The target is a bacterial maleylpyruvate isomerase.

Target sequence: MSLKLYGYWRSSASYRVRIALNLKQLDYDYVPVHLVKDGGEQHLTSYQQLNPAELVPTFVDEDEDVILNQSLAIIEYLHERYDSGEELLPEHRLDRARVRALSYDLACDVQPLVNLRVLQQISADFNADDEHKAAWARNWNQRGLSAVEKRLQTTAGKYCFGFDVSLADICLVPQVYNAMRFKVDISAYPLIEKIYHNCLELDAFERARPENQPDAQ

Starting binder sequence: SKSVEELAEEGYKKMIEQLRKEGYVSSALVGNIFYAAELAGYTPKEFFEAVKKVLEEKAEKGEMTEKEKEALLKQALKKKEKLEKKEKARQ

All structures and binding effects described here are computed predictions rather than measurements.

## Step 1: positions 44 and 79

Pro44→Gln + Lys79→Glu comes out behind the starting design in the prediction. Binder position 44, in helix 3, has no stable contact with the target as either residue. Lys79, in helix 4, forms a salt bridge with Asp164 in a target loop, whereas glutamate puts a like charge beside it. Repulsion is the likelier cause, and the starting design remains the current lead.

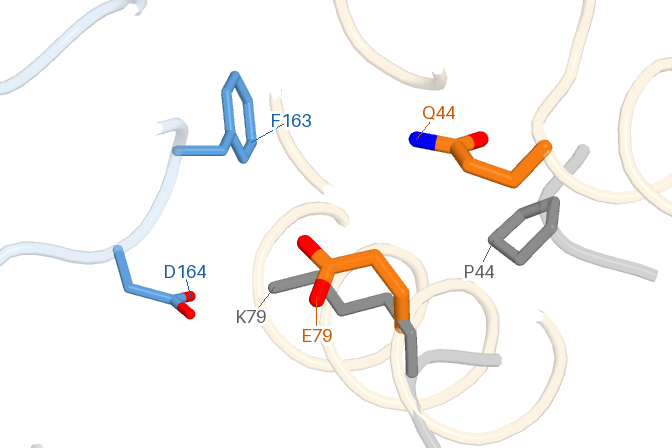
Lys79→Glu + Pro44→Gln with target Phe163 and Asp164; in the close-ups, old side chains are gray, new ones orange and target residues blue. Dashes in these pictures mark polar contacts in a single prediction; the text follows the consensus of the predictions, so the two can differ.

## Step 2: positions 22 and 78

Glu22→Arg + Lys78→His is predicted to be very harmful, and the variant has no reliable binding pose. In the current lead, helix 1 residue Glu22 pairs with target Arg98, and helix 4 residue Lys78 with target Glu91. Arginine would face a like charge, while histidine is shorter than lysine and mostly neutral, so either edit could be responsible.

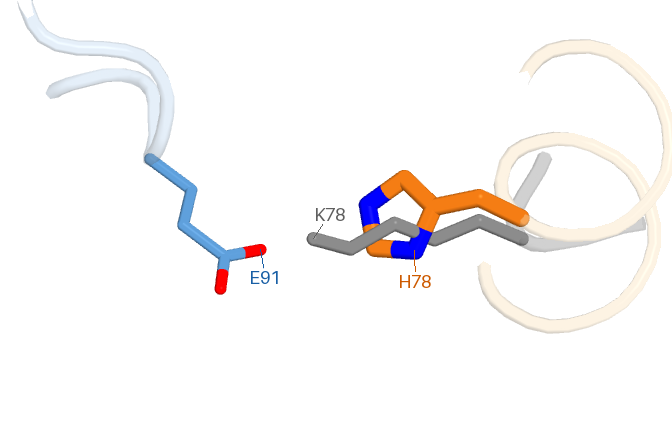
Lys78→His with target Glu91.

## Step 3: positions 82 and 86

With Lys82→Glu + Lys86→Met, the design falls behind in the prediction, and its placement becomes uncertain. Both helix 4 lysines form salt bridges with target Asp164, and Lys86 also reaches target Glu86. Reversing one charge and removing the other probably makes a poorer match for this acidic patch.

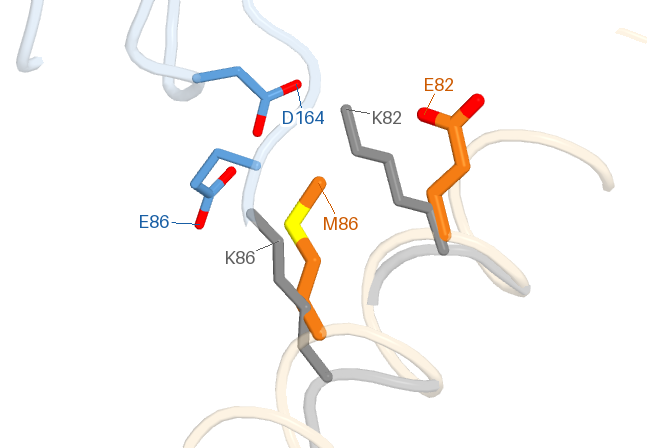
Lys86→Met + Lys82→Glu, laid onto the earlier design's pose, with target Glu86 and Asp164.

## Step 4: positions 28 and 38

Ala28→Asp + Glu38→Trp comes out far ahead in the prediction and becomes the current lead. Both positions lie in helix 2. Ala28 rests against target Phe161; aspartate keeps that contact and adds target Thr155, although it sits near the like charge of target Asp95. Trp38 lies against target Phe163, as Glu38 did, but offers a broad aromatic surface that should suit the ring better.

The gain comes despite the loss of the binder's Glu22 salt bridge to target Arg98 and of its Tyr24 packing against target Asp95. Neither edit is tested alone, so the credit belongs to the pair.

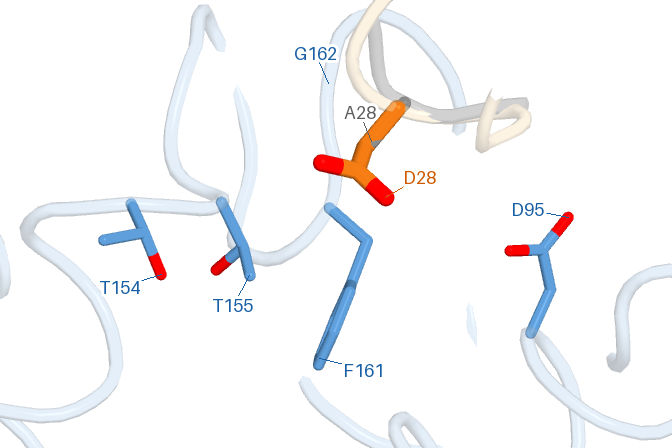
Ala28→Asp with target Asp95, Thr155 and Phe161.

## Step 5: positions 11 and 79

Gly11→Ala + Lys79→Glu is predicted to do great harm. Position 11, in helix 1, makes no lasting target contact either way, while Glu79 again replaces a salt bridge to target Asp164 with repulsion. The binder's Asp28 and Ser27 gain polar contacts, but Tyr35 slips off target Gly157 and Lys158, and Trp38 off Phe163. Both variants with Glu79 fare poorly, which points to the charge reversal.

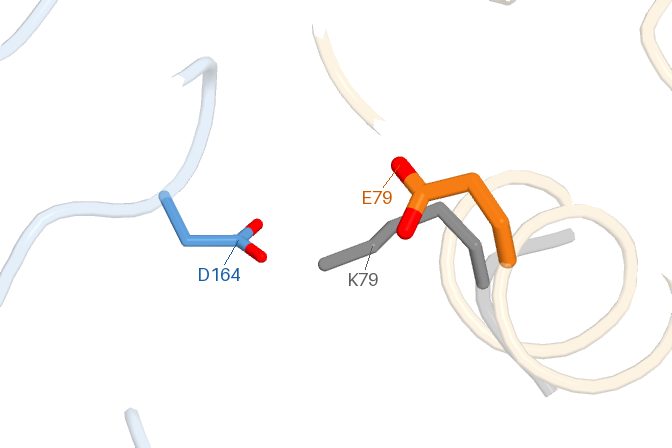
Lys79→Glu with target Asp164.

## Step 6: positions 38 and 78

The prediction puts Trp38→Gln + Lys78→Gln far behind the current lead, with no dependable pose. Glutamine can provide neither the aromatic surface that Trp38 sets against target Phe163 nor the charge that Lys78 offers target Glu91. The effects of these losses cannot be separated.

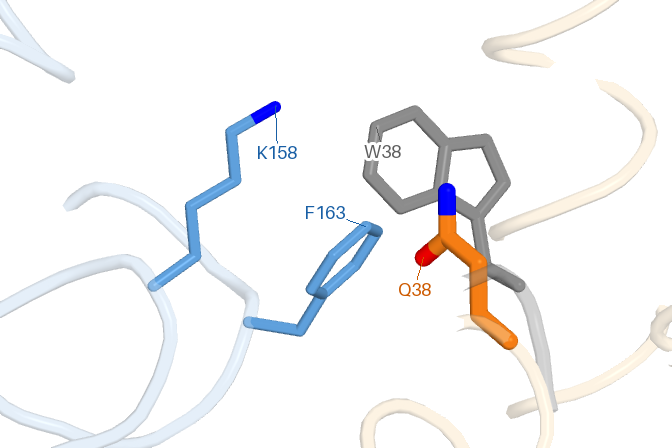
Trp38→Gln with target Lys158 and Phe163.

## Step 7: positions 28 and 38

Asp28→Glu + Trp38→Glu also trails by a wide margin in the prediction and cannot be placed with confidence. Position 28, beside target Thr155 and Phe161, lengthens but keeps its charge, while position 38 reverts to its starting residue. Removing tryptophan from target Phe163 is the larger chemical change and the more plausible cause.

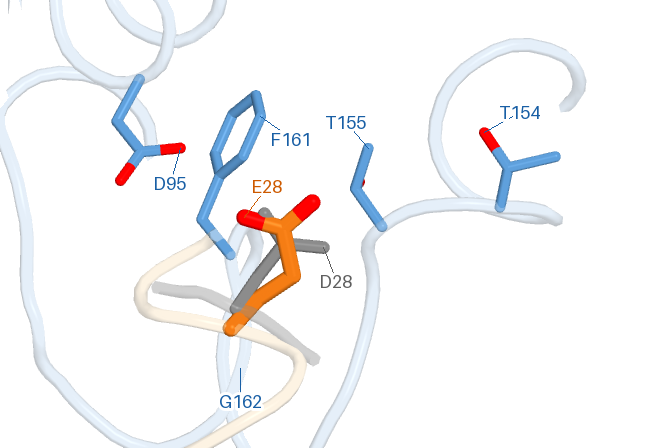
Asp28→Glu with target Asp95, Thr155 and Phe161.

## Step 8: positions 35 and 85

Tyr35→Val + Lys85→Arg is predicted to be strongly harmful, leaving the pose unresolved. Tyr35, in helix 2, spans target Gly157, Lys158 and Phe163, a surface that valine is probably too short to cover. Lys85, in helix 4, has no stable target contact and its replacement keeps the charge, so suspicion falls on position 35.

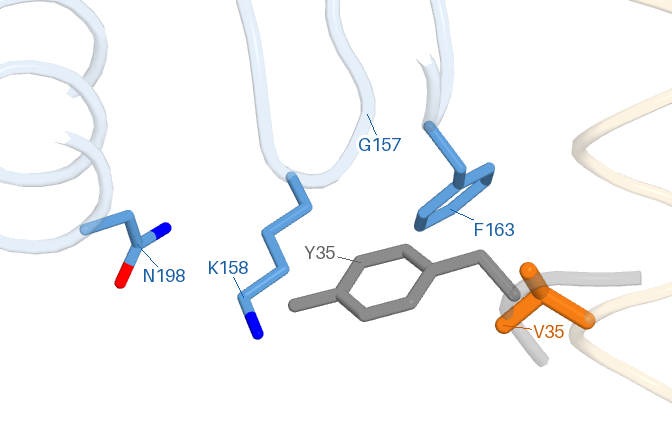
Tyr35→Val with target Gly157, Lys158 and Phe163.

## Step 9: positions 28 and 35

For Asp28→Ser + Tyr35→Phe, the prediction places the design far behind. Ser28 keeps target Phe161 but loses Thr155, and Phe35 keeps target Phe163 but loses Gly157 and Lys158. The binder's Trp38 and Lys82 also lose packing contacts. Neither relief of the like charge near target Asp95 nor recovery of the Glu22 salt bridge appears to make up for this thinner interface.

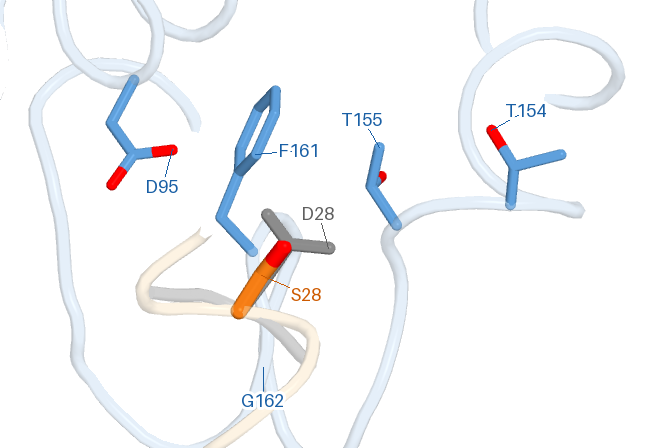
Asp28→Ser with target Asp95, Thr155 and Phe161.

## Step 10: positions 28 and 38

Asp28→Tyr + Trp38→Lys comes out far behind in the prediction. Tyr28 adds packing against target Asp95 to its contacts with Thr155 and Phe161, and the binder's Glu22, Tyr24 and Ser27 gain contacts nearby. However, Lys38 only grazes target Phe163, and Tyr35 leaves target Gly157. The losses around Phe163 seem to outweigh the gains around Asp95.

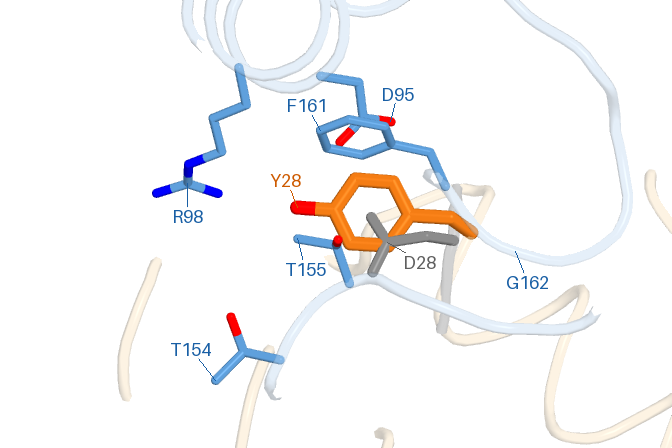
Asp28→Tyr with target Asp95, Arg98, Thr155 and Phe161.

## Step 11: positions 28 and 35

Asp28→His + Tyr35→Phe is predicted to be very harmful. His28 preserves the packing against target Thr155 and Phe161, and Glu22 regains target Arg98. Yet Phe35 again holds only target Phe163, from which Trp38 again withdraws. The repeated pattern suggests that the tyrosine hydroxyl helps seat helix 2, although position 28 changes in both variants.

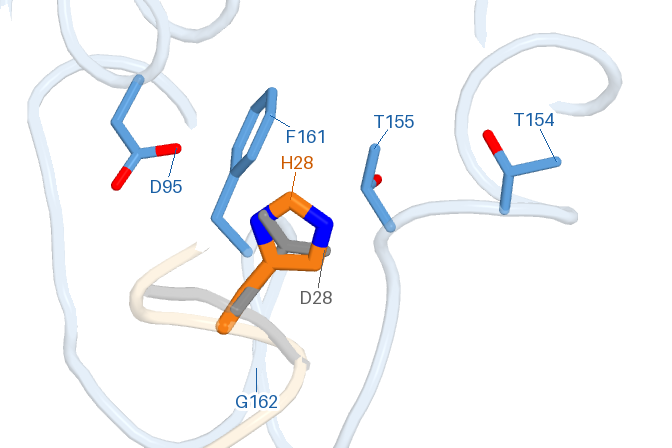
Asp28→His with target Asp95, Thr155 and Phe161.

## Step 12: positions 28 and 35

A large predicted setback follows Asp28→Trp + Tyr35→Ile. Trp28 spreads over target Asp95, Arg98, Thr155 and Phe161, but Ile35 retains only Phe163. The binder's Glu22 and Ser27 gain polar contacts, while Asn32 loses its hydrogen bond to the backbone of target Ala156, and Trp38 and Lys82 lose packing. Bulk at position 28, the missing tyrosine, or both may displace helix 2.

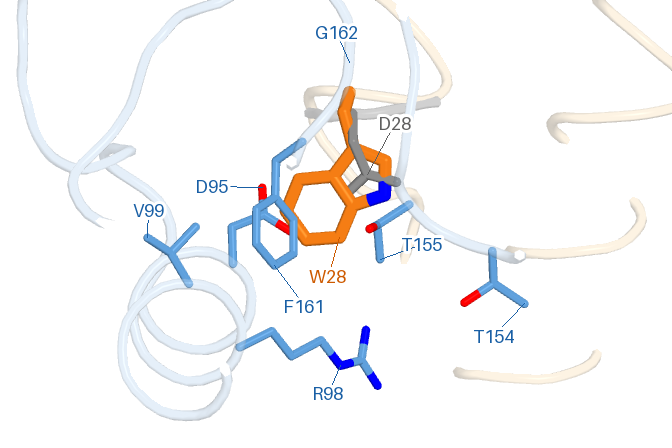
Asp28→Trp with target Asp95, Arg98, Thr155 and Phe161.

## Step 13: positions 26 and 86

Ser26→Val + Lys86→Ile lands far behind in the prediction, without a trustworthy pose. Ser26, in a binder loop, only brushes target Asp95 and Arg98, and a branched side chain might disturb that loop. Isoleucine at position 86 cannot keep the lysine's salt bridges to target Glu86 and Asp164. Either change could contribute.

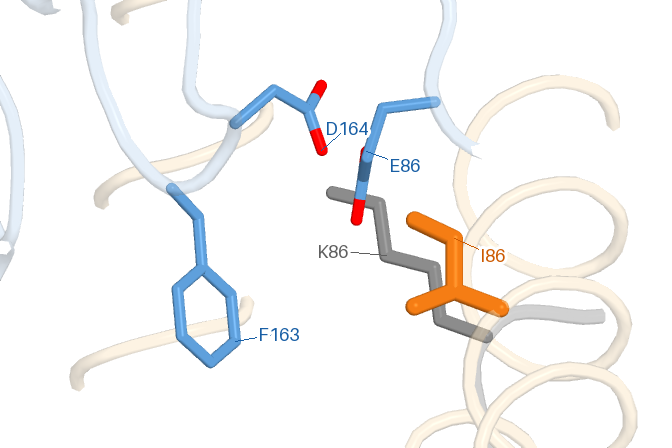
Lys86→Ile, laid onto the earlier design's pose, with target Glu86, Phe163 and Asp164.

## Step 14: positions 32 and 83

Asn32→Ser + Leu83→Phe is predicted to be highly harmful, and no convincing pose emerges. Asn32, in helix 2, hydrogen-bonds to the backbone of target Ala156 and rests on Gly162; serine may be too short to do the same. Leu83, in helix 4, lies against target Phe163, where a larger ring could crowd the other binder side chains.

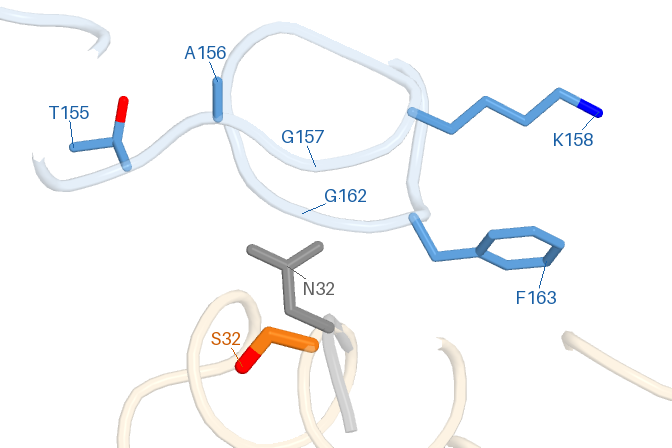
Asn32→Ser with target Ala156, Gly157 and Gly162.

## Step 15: positions 28 and 86

Asp28→Glu + Lys86→Glu is predicted to be harmless, about level with the current lead, which stays in place. Glu28 keeps the aspartate's contacts and reaches target Arg98 to form a salt bridge. The binder's new Glu86 faces like charges at target Glu86 and Asp164, but binder Arg90 now pairs with target Glu86 and touches target Leu202.

These gains may offset the repulsion, so a lysine at position 86 is not indispensable. The result also supports the inference that losing Trp38 is the main problem in step 7.

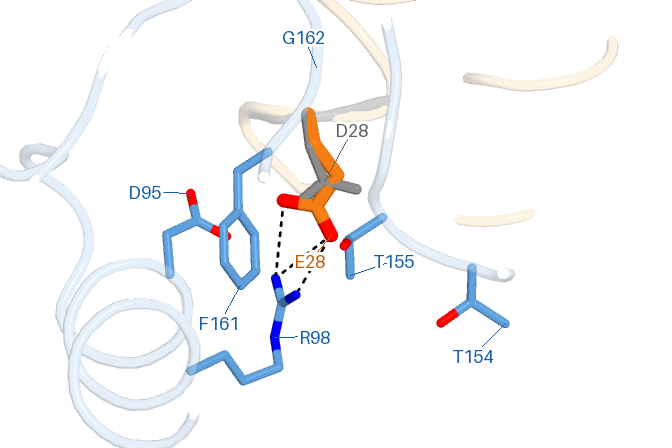
Asp28→Glu with target Asp95, Arg98, Thr155 and Phe161.

## Step 16: positions 34 and 79

In the prediction, Phe34→Lys + Lys79→Tyr finishes far behind. Phe34, in helix 2, lightly touches target Phe163, and lysine loses even that. Tyr79 trades the salt bridge to target Asp164 for glancing contacts. Although the binder's Ser27 gains a hydrogen bond, Leu83 leaves target Phe163 and Tyr35 leaves Gly157, suggesting that the surrounding packing loosens.

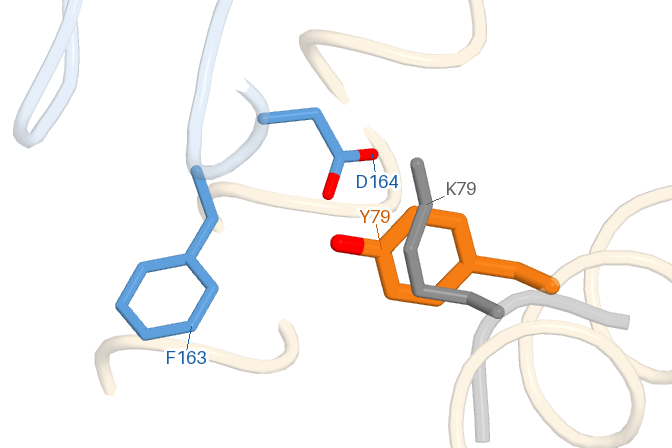
Lys79→Tyr with target Phe163 and Asp164.

## Step 17: positions 34 and 47

Phe34→Tyr + Phe47→Ile is predicted to be helpful and becomes the current lead. Where Phe34 only skims target Phe163, Tyr34 packs against it, joining the binder's Tyr35, Trp38 and Leu83. Position 47, in helix 3, has no stable target contact before or after. The closer aromatic contact is the visible explanation, but Ile47 could contribute by changing how the binder's helices fit together.

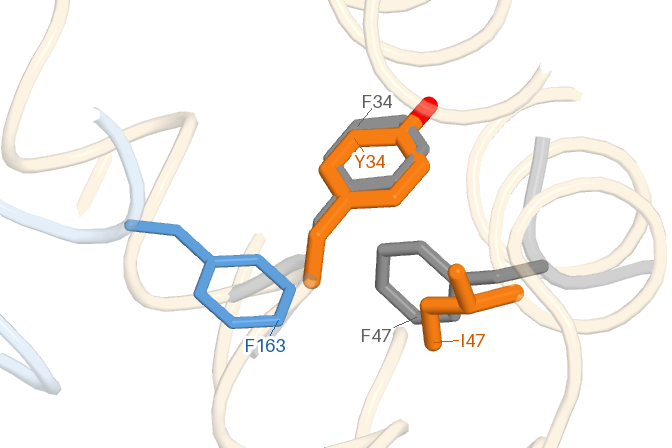
Phe34→Tyr + Phe47→Ile with target Phe163.

## Step 18: positions 32 and 35

Asn32→Val + Tyr35→Trp comes out far behind the current lead in the prediction. Val32 cannot hydrogen-bond to the backbone of target Ala156 and barely meets that loop. Trp35 still covers target Gly157, Lys158 and Phe163, but lacks the hydrogen bond that Tyr35 makes to target Lys194 in the current lead. Packing alone appears insufficient here.

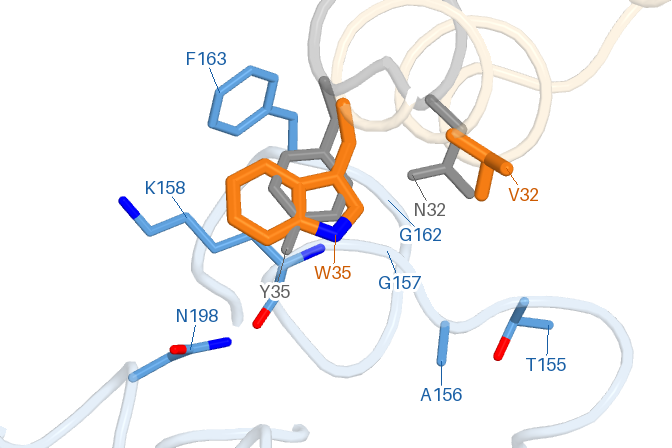
Tyr35→Trp + Asn32→Val with target Ala156, Gly157, Lys158 and Phe163.

## The final design and what the target favors

The best design is that of step 17, carrying Ala28→Asp + Phe34→Tyr + Glu38→Trp + Phe47→Ile. It comes out far ahead of the starting design in the prediction, with a confidently modelled interface.

Final binder sequence: SKSVEELAEEGYKKMIEQLRKEGYVSSDLVGNIYYAAWLAGYTPKEIFEAVKKVLEEKAEKGEMTEKEKEALLKQALKKKEKLEKKEKARQ

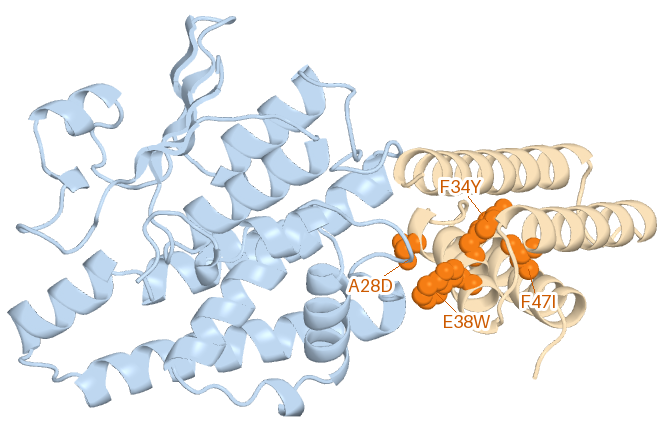
The whole final complex, with the target pale blue, the binder pale orange and the side chains that differ from the start as orange spheres.

The predictions favor a binder that surrounds target Phe163 with aromatic and nonpolar side chains: Tyr34, Tyr35, Trp38 and Leu83. They also favor polar groups that anchor this patch, with Asn32 bonding to the backbone of target Ala156 and Tyr35 to target Lys194. At binder position 28, beside target Thr155 and Phe161, an acidic residue is accepted despite nearby Asp95, though its own contribution is never isolated.

On one flank, helix 4 lysines at positions 78, 79, 82 and 86 complement target Glu91, Asp164 and Glu86. On the other, binder Glu22, Tyr24 and Ser27 engage target Asp95 and Arg98, although extra contacts there do not rescue designs that lose packing near Phe163.

Since every step pairs edits, the cautions are inferences. The predictions disfavor replacing Asn32, Tyr35 or Trp38, and removing the positive charge at positions 78, 79 or 82. Replacing Lys86 is tolerated only in the variant where new salt bridges form elsewhere.